# Substitutions in a nanobody against a DUF3304 domain-containing protein

The target was a DUF3304 domain-containing protein from *Xanthomonas massiliensis*.

Target sequence: MVDDPDLLVKHGVTITTFNYTDHAINDVVVNGVWTGRVHVYSEGGGAGGLLVPRDRNKQYRVKVEWEVGSHYDLKTNRYQRDKPQLVHHEAIIPIKFPYPKSIHFLAVHFYPDGHVEAEFTDDFAERRVPAPEDFDLGAGSRE

Starting nanobody (VHH), numbered sequentially along the chain: DVQLQASGGGSVQAGGSLRLSCVASQNIFRNTFSGWYRQVPGSQRERVALIHKDYTSYAGSVEGRFTISRDNAKNSIYLQMNNLKPEDSAVYYCRANGANGYWGQGTQVTVSS

This is the structural model for those sequences.
């Protein structure tokens, strides 16, 4: 049996995503693993099998790809019908170092200014940016 | 605002079963990671079970004994707890990790030897 020296966790980890923006984020892909769409001010992901390097002492990076979707209007609590020009984004970003002792998730955080951050976590990462006070969680989540 | 109401706790002898329910005032469980946590006085809350769409995961100490599920029509998540042990005694909290992070008020589970 040959161990893969680059894997940190044999089964891989589950991707979780956090959208802190006022646009839907479509078709999130992390190192080739598709995790789907994330509603504004919400969480997404759930795709498993993301391979994690074995060496805990190295700074690893991930490639994140996504599409910025429709704008959400807080005054109406609905996505605008006039979709913005859809733009593909990608970034190769570092995974926050050092890593926790127990790793079950890779959390990917999308910020309003367009930057993206990634961290390994044992549990769901805490939201870093609260949703606006006038955001209605009961409104529809579809674009 | 979203409110979470947990219920179904109680006292049971070891080997017994309980089913916890958590009802949300709004349809939040569809789009967020959600789950059950437990806390023994003086300790940090620990994760027990998580659910999002078809994804589930469990703490190692409860895997094979506990089952999390979701019913979107009832705005609810559940925790079926079988083969309970004294070390499962704790206050159990439901959580939705939505826009602001929501916690239910806890429900006590007590398992006697």
């Amino acid at each position: 049996m040959v161990d893969d020296p680059d894997l940190l966790v044999k089964h891989g980890v589950t991707i979780t995503t956090f959208n802190y923006t006022d646009h839907a984020i479509n078709d999130v892909v992390v190192n080739g693993v598709w995790t789907g769409r994330v509603h504004v001010y919400s969480e997404g992901g759930g795709a498993g099998g993301l391979l994690v390097p074995r060496d805990r002492n190295k700074q690893y990076r991930v490639k994140v790809e996504w599409e910025v979707g429709s704008h959400y209007d807080l005054k109406t609590n609905r996505y605008q019908r006039d979709k913005p020009q859809l733009v593909h984004h990608e970034a190769i970003i570092p995974i926050k170092f050092p890593y926790p002792k127990s790793i079950h998730f890779l959390a990917v955080h999308f910020y309003p200014d367009g930057h993206v951050e990634a961290e390994f976590t044992d549990d769901f990462a805490e939201r870093r940016v609260p949703a606006p006070e006038d955001f209605d969680l009961g409104a529809g989540s579809r674009e | 605002d979203v409110q979470l109401q947990a219920s179904g706790g109680g006292s049971v002898q070891a080997g017994g079963s309980l089913r916890l329910s958590c009802v949300a005032s709004q349809n939040i469980f569809r789009n967020t990671f959600s789950g059950w946590y437990r806390q023994v006085p003086g300790s940090q809350r620990e994760r027990v079970a998580l659910i999002h769409k078809d994804y589930t995961s469990y703490a190692g100490s409860v895997e094979g004994r506990f089952t999390i599920s979701r019913d979107n029509a009832k705005n609810s998540i559940y925790l079926q707890m079988n083969n309970l042990k004294p070390e499962d005694s704790a206050v159990y909290y439901c959580r939705a990790n939505g826009a602001n992070g929501y916690w239910g008020q806890g429900t006590q589970v007590t398992v006697s030897s």

All structures and binding outcomes below were predicted computationally, not observed experimentally.

## 1. Mutant p.Ser34Glu + p.Leu50His

In simulations of the complex, this mutant was predicted to bind less favorably than the starting design, which remained the current lead. It added a carboxylate to CDR1 and made an aliphatic CDR2 position more polar. Neither binder could be placed reliably on the target, so contacts offered no explanation.

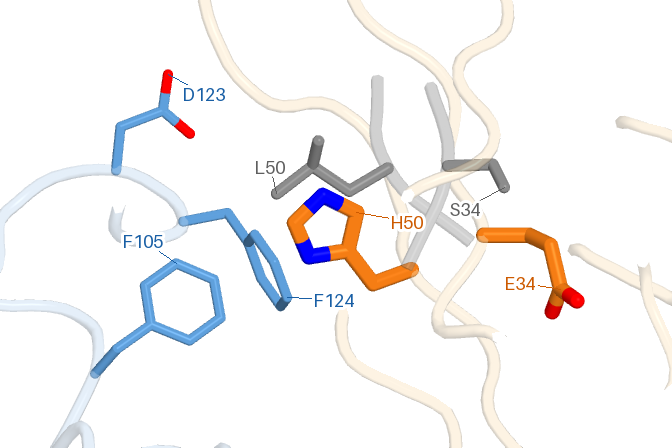
Binder changes p.Leu50His and p.Ser34Glu (old side chains gray, new orange) with target Phe105, Asp123 and Phe124 (blue). In every panel, a dashed line is a polar contact in that particular model; the text follows the consensus of the predictions, so the two can differ.

## 2. Mutant p.Ser34Asn + p.Tyr55Ser

With these changes, the binder was expected to bind less avidly than the current lead, which was kept. CDR1 gained an amide and CDR2 lost an aromatic ring, but the binding mode remained uncertain.

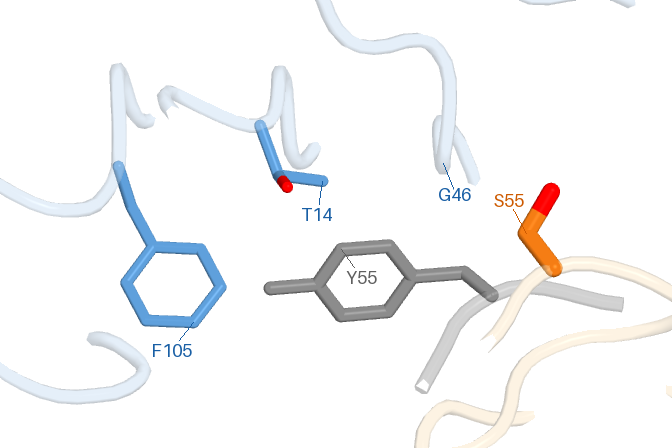
Binder change p.Tyr55Ser with target Thr14, Gly46 and Phe105.

## 3. Mutant p.Phe33Leu + p.Gly98His + p.Tyr102Phe

The predicted interaction with the target suffered, and the mutant was dropped. It removed a ring from CDR1, while CDR3 gained an imidazole and lost a hydroxyl. No dependable structure showed which change mattered.

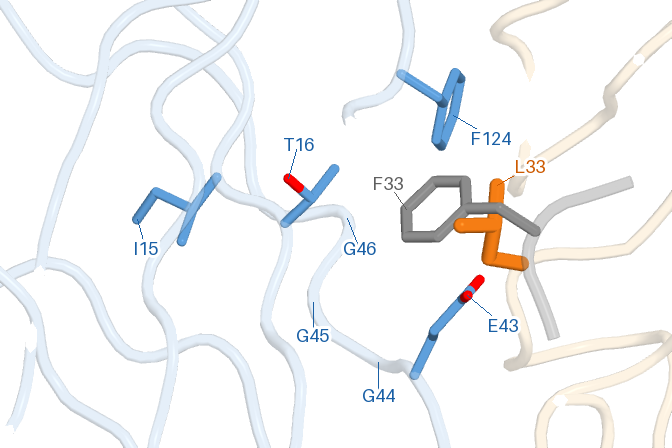
Binder change p.Phe33Leu with target residues including Thr16, Glu43 and Phe124.

## 4. Mutant p.Ser34Asp + p.Asn100Ser

The model indicated that these changes, if made, would probably compromise binding, and neither was kept. An acidic residue in CDR1 and a shorter polar one in CDR3 left the binder's placement unresolved.

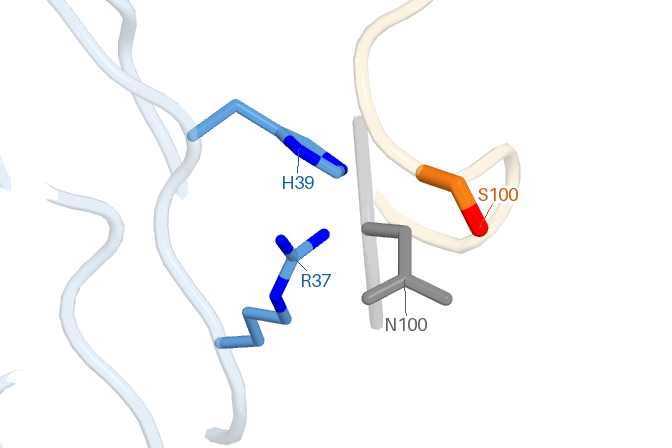
Binder change p.Asn100Ser with target Arg37 and His39, the old binder superimposed on the new pose.

## 5. Mutant p.Asn31Pro + p.Ser34Gly + p.Gly98Val

Compared with the current lead, this combination produced looser predicted binding and was discarded. Proline restricts a backbone and glycine frees it, so the flexibility of CDR1 and CDR3 may have changed. No trustworthy contacts were available to test that inference.

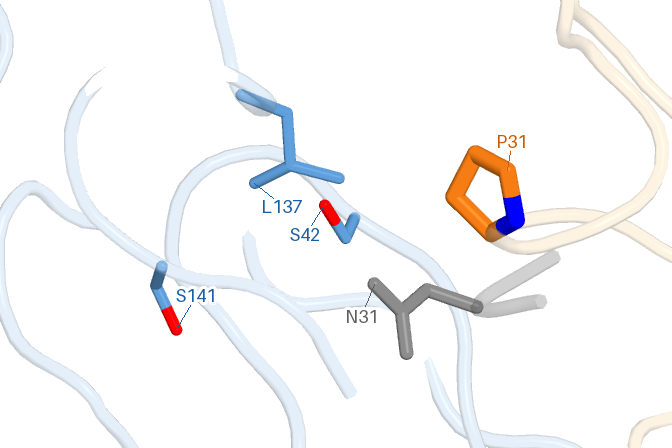
Binder change p.Asn31Pro with target Ser42, Leu137 and Ser141.

## 6. Mutant p.Ser34Leu + p.Gly101Pro

The result for this pair was that computed binding deteriorated, leaving the current lead in place. CDR1 gained hydrophobic bulk and CDR3 a rigid residue, again without a well-defined complex.

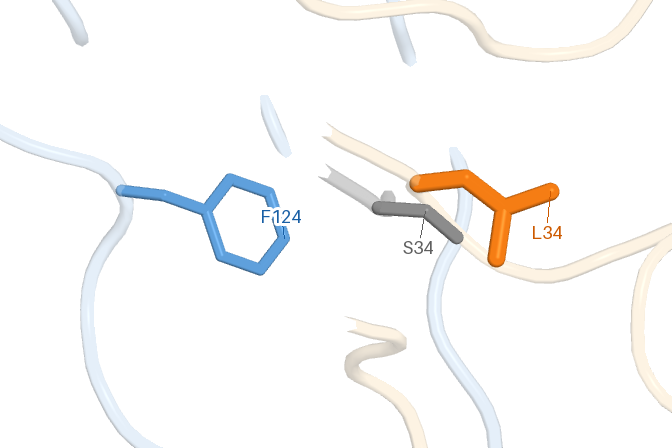
Binder change p.Ser34Leu with target Phe124.

## 7. Mutant p.Thr32Ala + p.Arg95Gln

In simulations, this mutant was predicted to bind less favorably than the current lead and was set aside. It removed a hydroxyl from CDR1 and a positive charge from CDR3. Its orientation on the target was too uncertain to interpret.

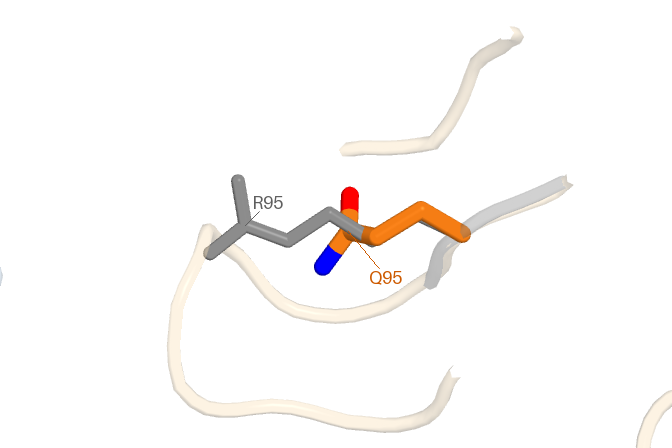
Binder change p.Arg95Gln, the old binder superimposed on the new pose, with no target residue near enough to draw.

## 8. Mutant p.Asn97Trp + p.Gly98Arg

With this pair, the binder was expected to hold the target less avidly, so the starting design stayed the current lead. The changes put large aromatic and cationic side chains next to each other in CDR3, but neither had an identifiable target partner.

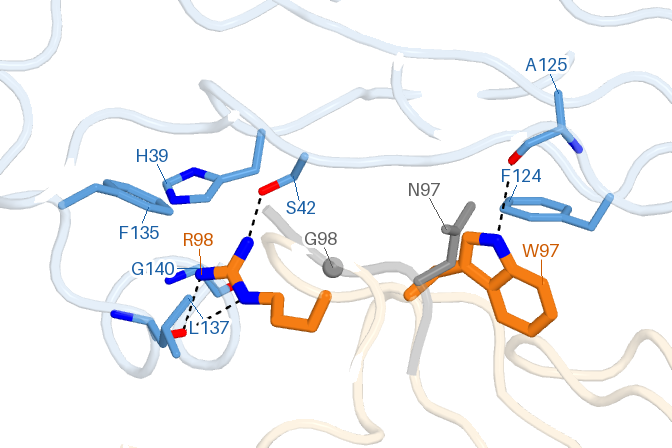
Binder changes p.Gly98Arg and p.Asn97Trp with target residues including His39, Phe124, Phe135 and Leu137.

## 9. Mutant p.Phe33Asn + p.His52Asn + p.Tyr55Phe

The predicted interaction benefited, and this mutant became the current lead. A defined binding mode now emerged. In CDR1, binder Asn33 hydrogen-bonded to target Glu43 through both backbone and side chain, and lay against target Glu43 and Phe124. In CDR2, binder Asn52 hydrogen-bonded to the backbone of target Gly44, while binder Phe55 rested on target Thr14, Thr16, Gly45, Gly46, Phe105 and Phe124.

Glycines leave a strand's backbone accessible, which plausibly suited a compact amide, and the neighboring aromatic surface may have suited a nonpolar ring. No change could be credited individually.

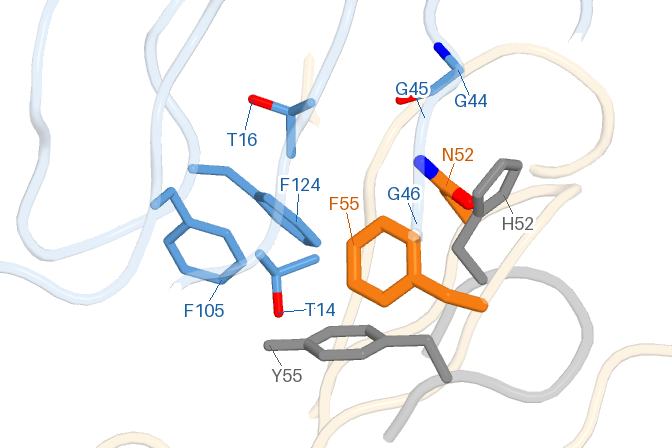
Binder changes p.Tyr55Phe and p.His52Asn with target Thr14, Thr16, Gly44 to Gly46, Phe105 and Phe124.

## 10. Mutant p.Asn52His + p.Lys53Leu + p.Ala99His

Were these changes made, the model suggested, binding would probably be severely compromised, and they were rejected. The defined binding mode disappeared. In the current lead, binder Lys53 only grazed target Arg37 and Ser141, and binder Ala99 in CDR3 had no consistent partner. Replacing binder Asn52, which bonded to target Gly44, was therefore a likely cause, though it was not tested alone.

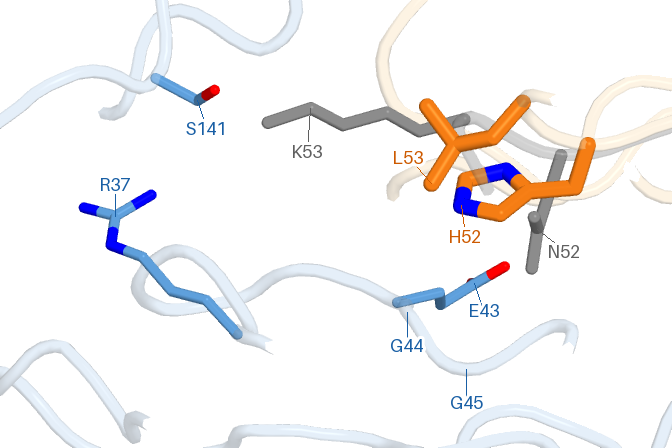
Binder changes p.Asn52His and p.Lys53Leu with target Arg37, Glu43 to Gly45 and Ser141.

## 11. Mutant p.Thr32Gly + p.Gly101Ser

Compared with the current lead, these changes produced tighter predicted binding, and both were carried forward. Binder Gly101 in CDR3 had made no persistent contact, whereas serine hydrogen-bonded to target Glu126, a natural pairing of hydroxyl and carboxylate. Binder position 32 only brushed target Glu43 before and after. Elsewhere, binder Ala99 came to rest on target Pro130, and binder Asn33 lost its side-chain bond to target Glu43. The CDR3 gains may have outweighed that loss, although the glycine could also have contributed.

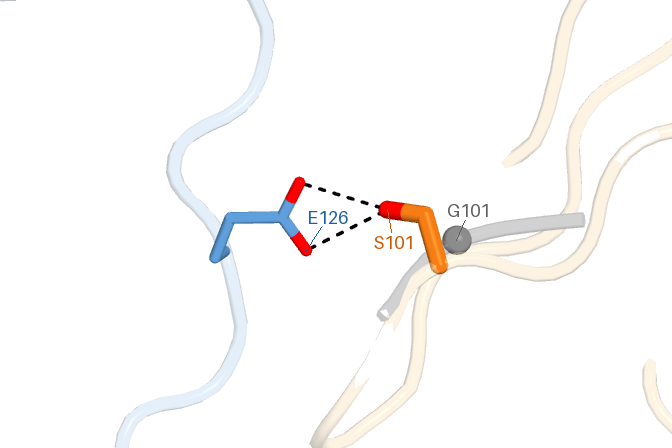
Binder change p.Gly101Ser with target Glu126.

## 12. Mutant p.Asn52Leu + p.Ser57Glu

The upshot was that computed binding deteriorated, and neither change was retained. Binder Leu52 lay against target Gly44 and Gly45 but could not reproduce the amide's hydrogen bond. Binder Glu57 bonded to target Thr14 and His104, where serine had merely skimmed target Phe105.

Hydrogen bonds also appeared from binder Asn33 and Asn97 to target Glu43, and from binder Lys53 to the backbone of target Arg37. However, binder Asp54 lost its bond to the backbone of target Gly45, and binder Phe55 lost its packing against target Thr16 and Gly45. The fit of CDR2 along the glycines apparently mattered more than the added bonds.

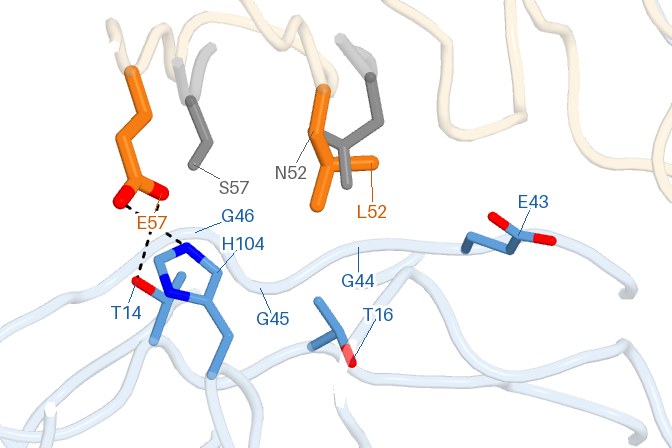
Binder changes p.Asn52Leu and p.Ser57Glu with target residues including Thr14, Gly44, Gly45 and His104.

## 13. Mutant p.Asn52Leu + p.Gly98Tyr

In simulations, this mutant was predicted to bind far less favorably than the current lead and was discarded. Leucine again traded the bond to target Gly44 for packing. Binder Gly98 had scarcely reached target Glu126 and Arg127, whereas tyrosine hydrogen-bonded to target His39 and nestled against His39, Ser42, Phe135 and Leu137 of the target.

The binder shifted, and its Ala99 backbone bonded to target Tyr41 and Arg127. Although binder Arg30 reached target Ser141, it lost its bond to target Gly138, against which binder Asn27 no longer packed. The backbone pairing of binder Asn31 with target Glu43 also broke. The new contacts seemingly could not compensate for disturbing CDR1 and CDR2.

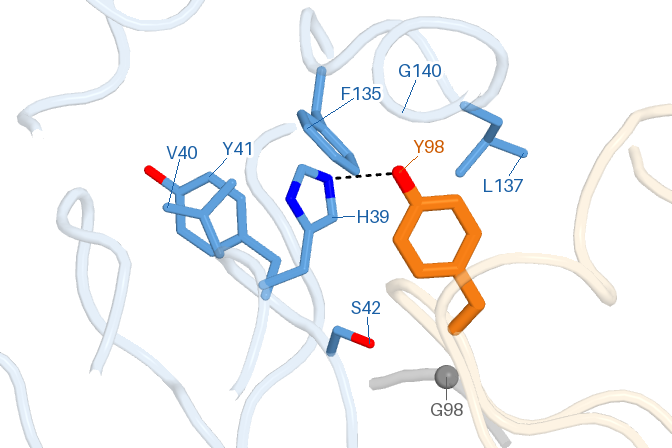
Binder change p.Gly98Tyr with target residues including His39, Ser42, Phe135 and Leu137, the old binder superimposed on the new pose.

## 14. Mutant p.Ser34Ala + p.Asn100Gly

With these changes, the binder was expected to bind more avidly, and it became the current lead. Binder position 34 remained in marginal contact with target Phe124, and position 100 gave up a glancing contact with target Glu126. Binder Asn97 newly packed against target Glu43. These small differences explained little, and any benefit may have come indirectly through loop shape.

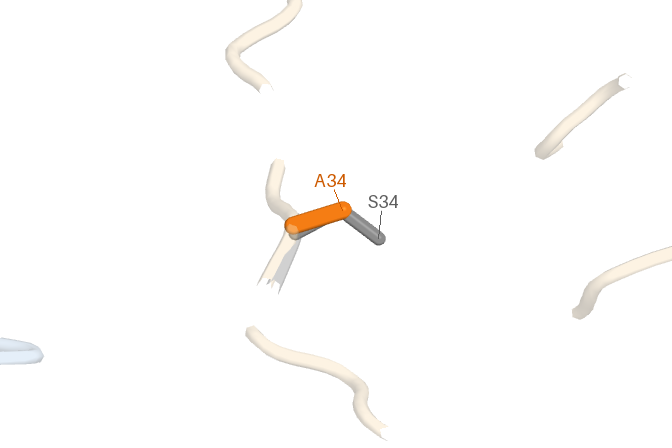
Binder change p.Ser34Ala, with no target residue near enough to draw.

## 15. Mutant p.Asn27Ala + p.Ser57Ile

The modelled interaction suffered, and the current lead was kept. Binder Ile57 preserved serine's packing against target Phe105 and added target Thr14, while binder Arg47 gained packing against target Asp122. In CDR1, however, binder Asn27 had rested on target Gly138, which alanine hardly reached. Binder Asn31 also lost its bond to the backbone of target Leu137, and binder Asn97 its packing against target Glu43. Loosening of CDR1 may have outweighed the added hydrophobic contact.

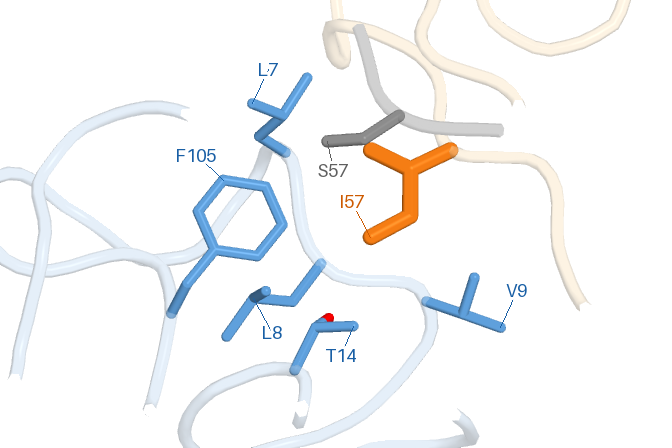
Binder change p.Ser57Ile with target Leu7, Leu8, Val9, Thr14 and Phe105.

## 16. Mutant p.Asn52Leu + p.Lys53Gly + p.Gly98Tyr

The prediction was that these changes, if made, would probably compromise binding, and none was adopted. Binder Leu52 exchanged the bond to target Gly44 for packing against target Thr14, Gly45, Gly46 and Phe124. Binder Gly53 lost lysine's faint contact with target Arg37, and binder Tyr98 lay against target Ser42 and Leu137.

The binder moved, gaining a hydrogen bond from its Asn33 to target Gly44 and a salt bridge from its Arg47 to target Asp123. Meanwhile, binder Arg30 and Asn31 lost bonds to the target backbone at Gly138, Glu43 and Leu137. As in mutant 13, added bulk appeared to displace CDR1.

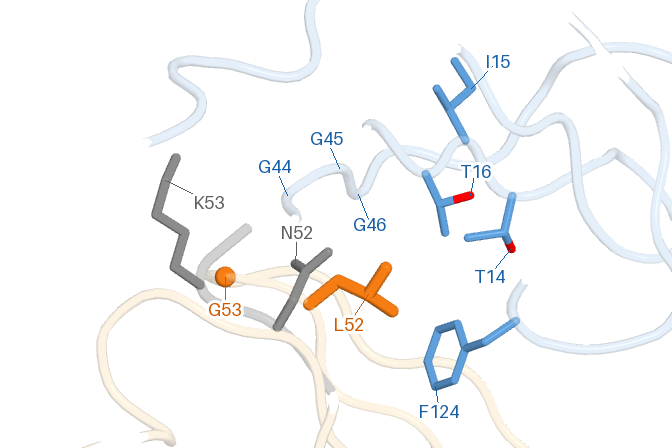
Binder changes p.Asn52Leu and p.Lys53Gly with target Thr14 to Thr16, Gly44 to Gly46 and Phe124, the old binder superimposed on the new pose.

## 17. Mutant p.Asn31Tyr + p.Asn52Ile

Compared with the current lead, this pair produced much looser predicted binding and was rejected. Binder Tyr31 kept the backbone pairing with target Glu43 and lay against target His39 and Ser42, but lost asparagine's bonds to the backbone of target Leu137 and Ala139. Binder Ile52 contacted target Gly44 to Gly46 and Phe124 without hydrogen bonding.

As the binder repositioned, its Arg47 salt bridge moved from target Asp122 to Asp123, and its Asn33 regained a bond to target Glu43. Binder Arg30 and Asp54 lost their bonds to the target backbone. Packing was apparently a poor substitute for the amides' hydrogen bonds.

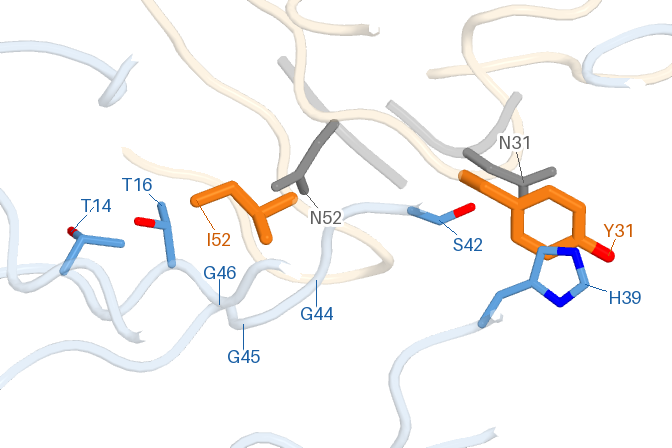
Binder changes p.Asn31Tyr and p.Asn52Ile with target residues including His39, Ser42 and Gly44 to Gly46.

## Final design and interface preferences

Mutant 14 was the best design overall, with far better predicted binding than the start and a confidently modelled interface. It carried p.Thr32Gly + p.Phe33Asn + p.Ser34Ala + p.His52Asn + p.Tyr55Phe + p.Asn100Gly + p.Gly101Ser.

Final sequence: DVQLQASGGGSVQAGGSLRLSCVASQNIFRNGNAGWYRQVPGSQRERVALINKDFTSYAGSVEGRFTISRDNAKNSIYLQMNNLKPEDSAVYYCRANGAGSYWGQGTQVTVSS

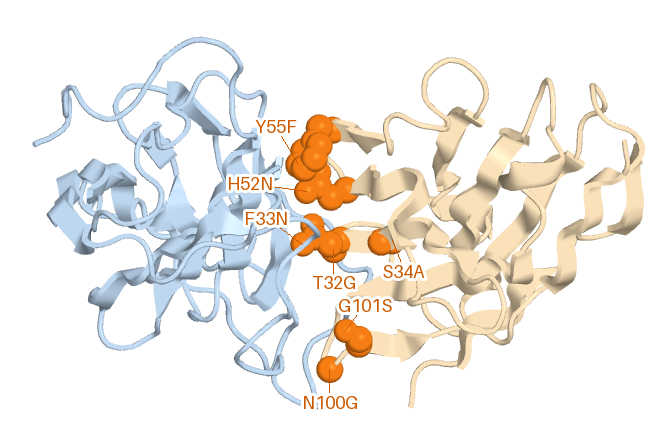
The final complex, with the target pale blue, the binder pale orange and side chains that differ from the start as orange spheres.

The predictions favored polar binder side chains that bonded to the target's backbone: Asn52 and Asp54 to target Gly44 and Gly45, and Arg30 and Asn31 to target Leu137 through Ala139. They also favored a compact Asn33 beside target Glu43, and hydrophobic binder Leu50 and Phe55 against target Phe105 and Phe124. The acidic target residues Asp122, Asp123 and Glu126 were met by positive charges and hydroxyls, from binder Arg47 and Tyr37 in the framework and Arg95 and Ser101 in CDR3. Small residues occupied binder positions 32, 34, 98 and 100.

Because changes were always combined, preferences at single positions remained inferences. Nevertheless, the predictions disfavored every mutant that replaced binder Asn52 or Asn31 or enlarged binder Gly98, and they argued against gaining new contacts at the cost of existing hydrogen bonds to the target's backbone.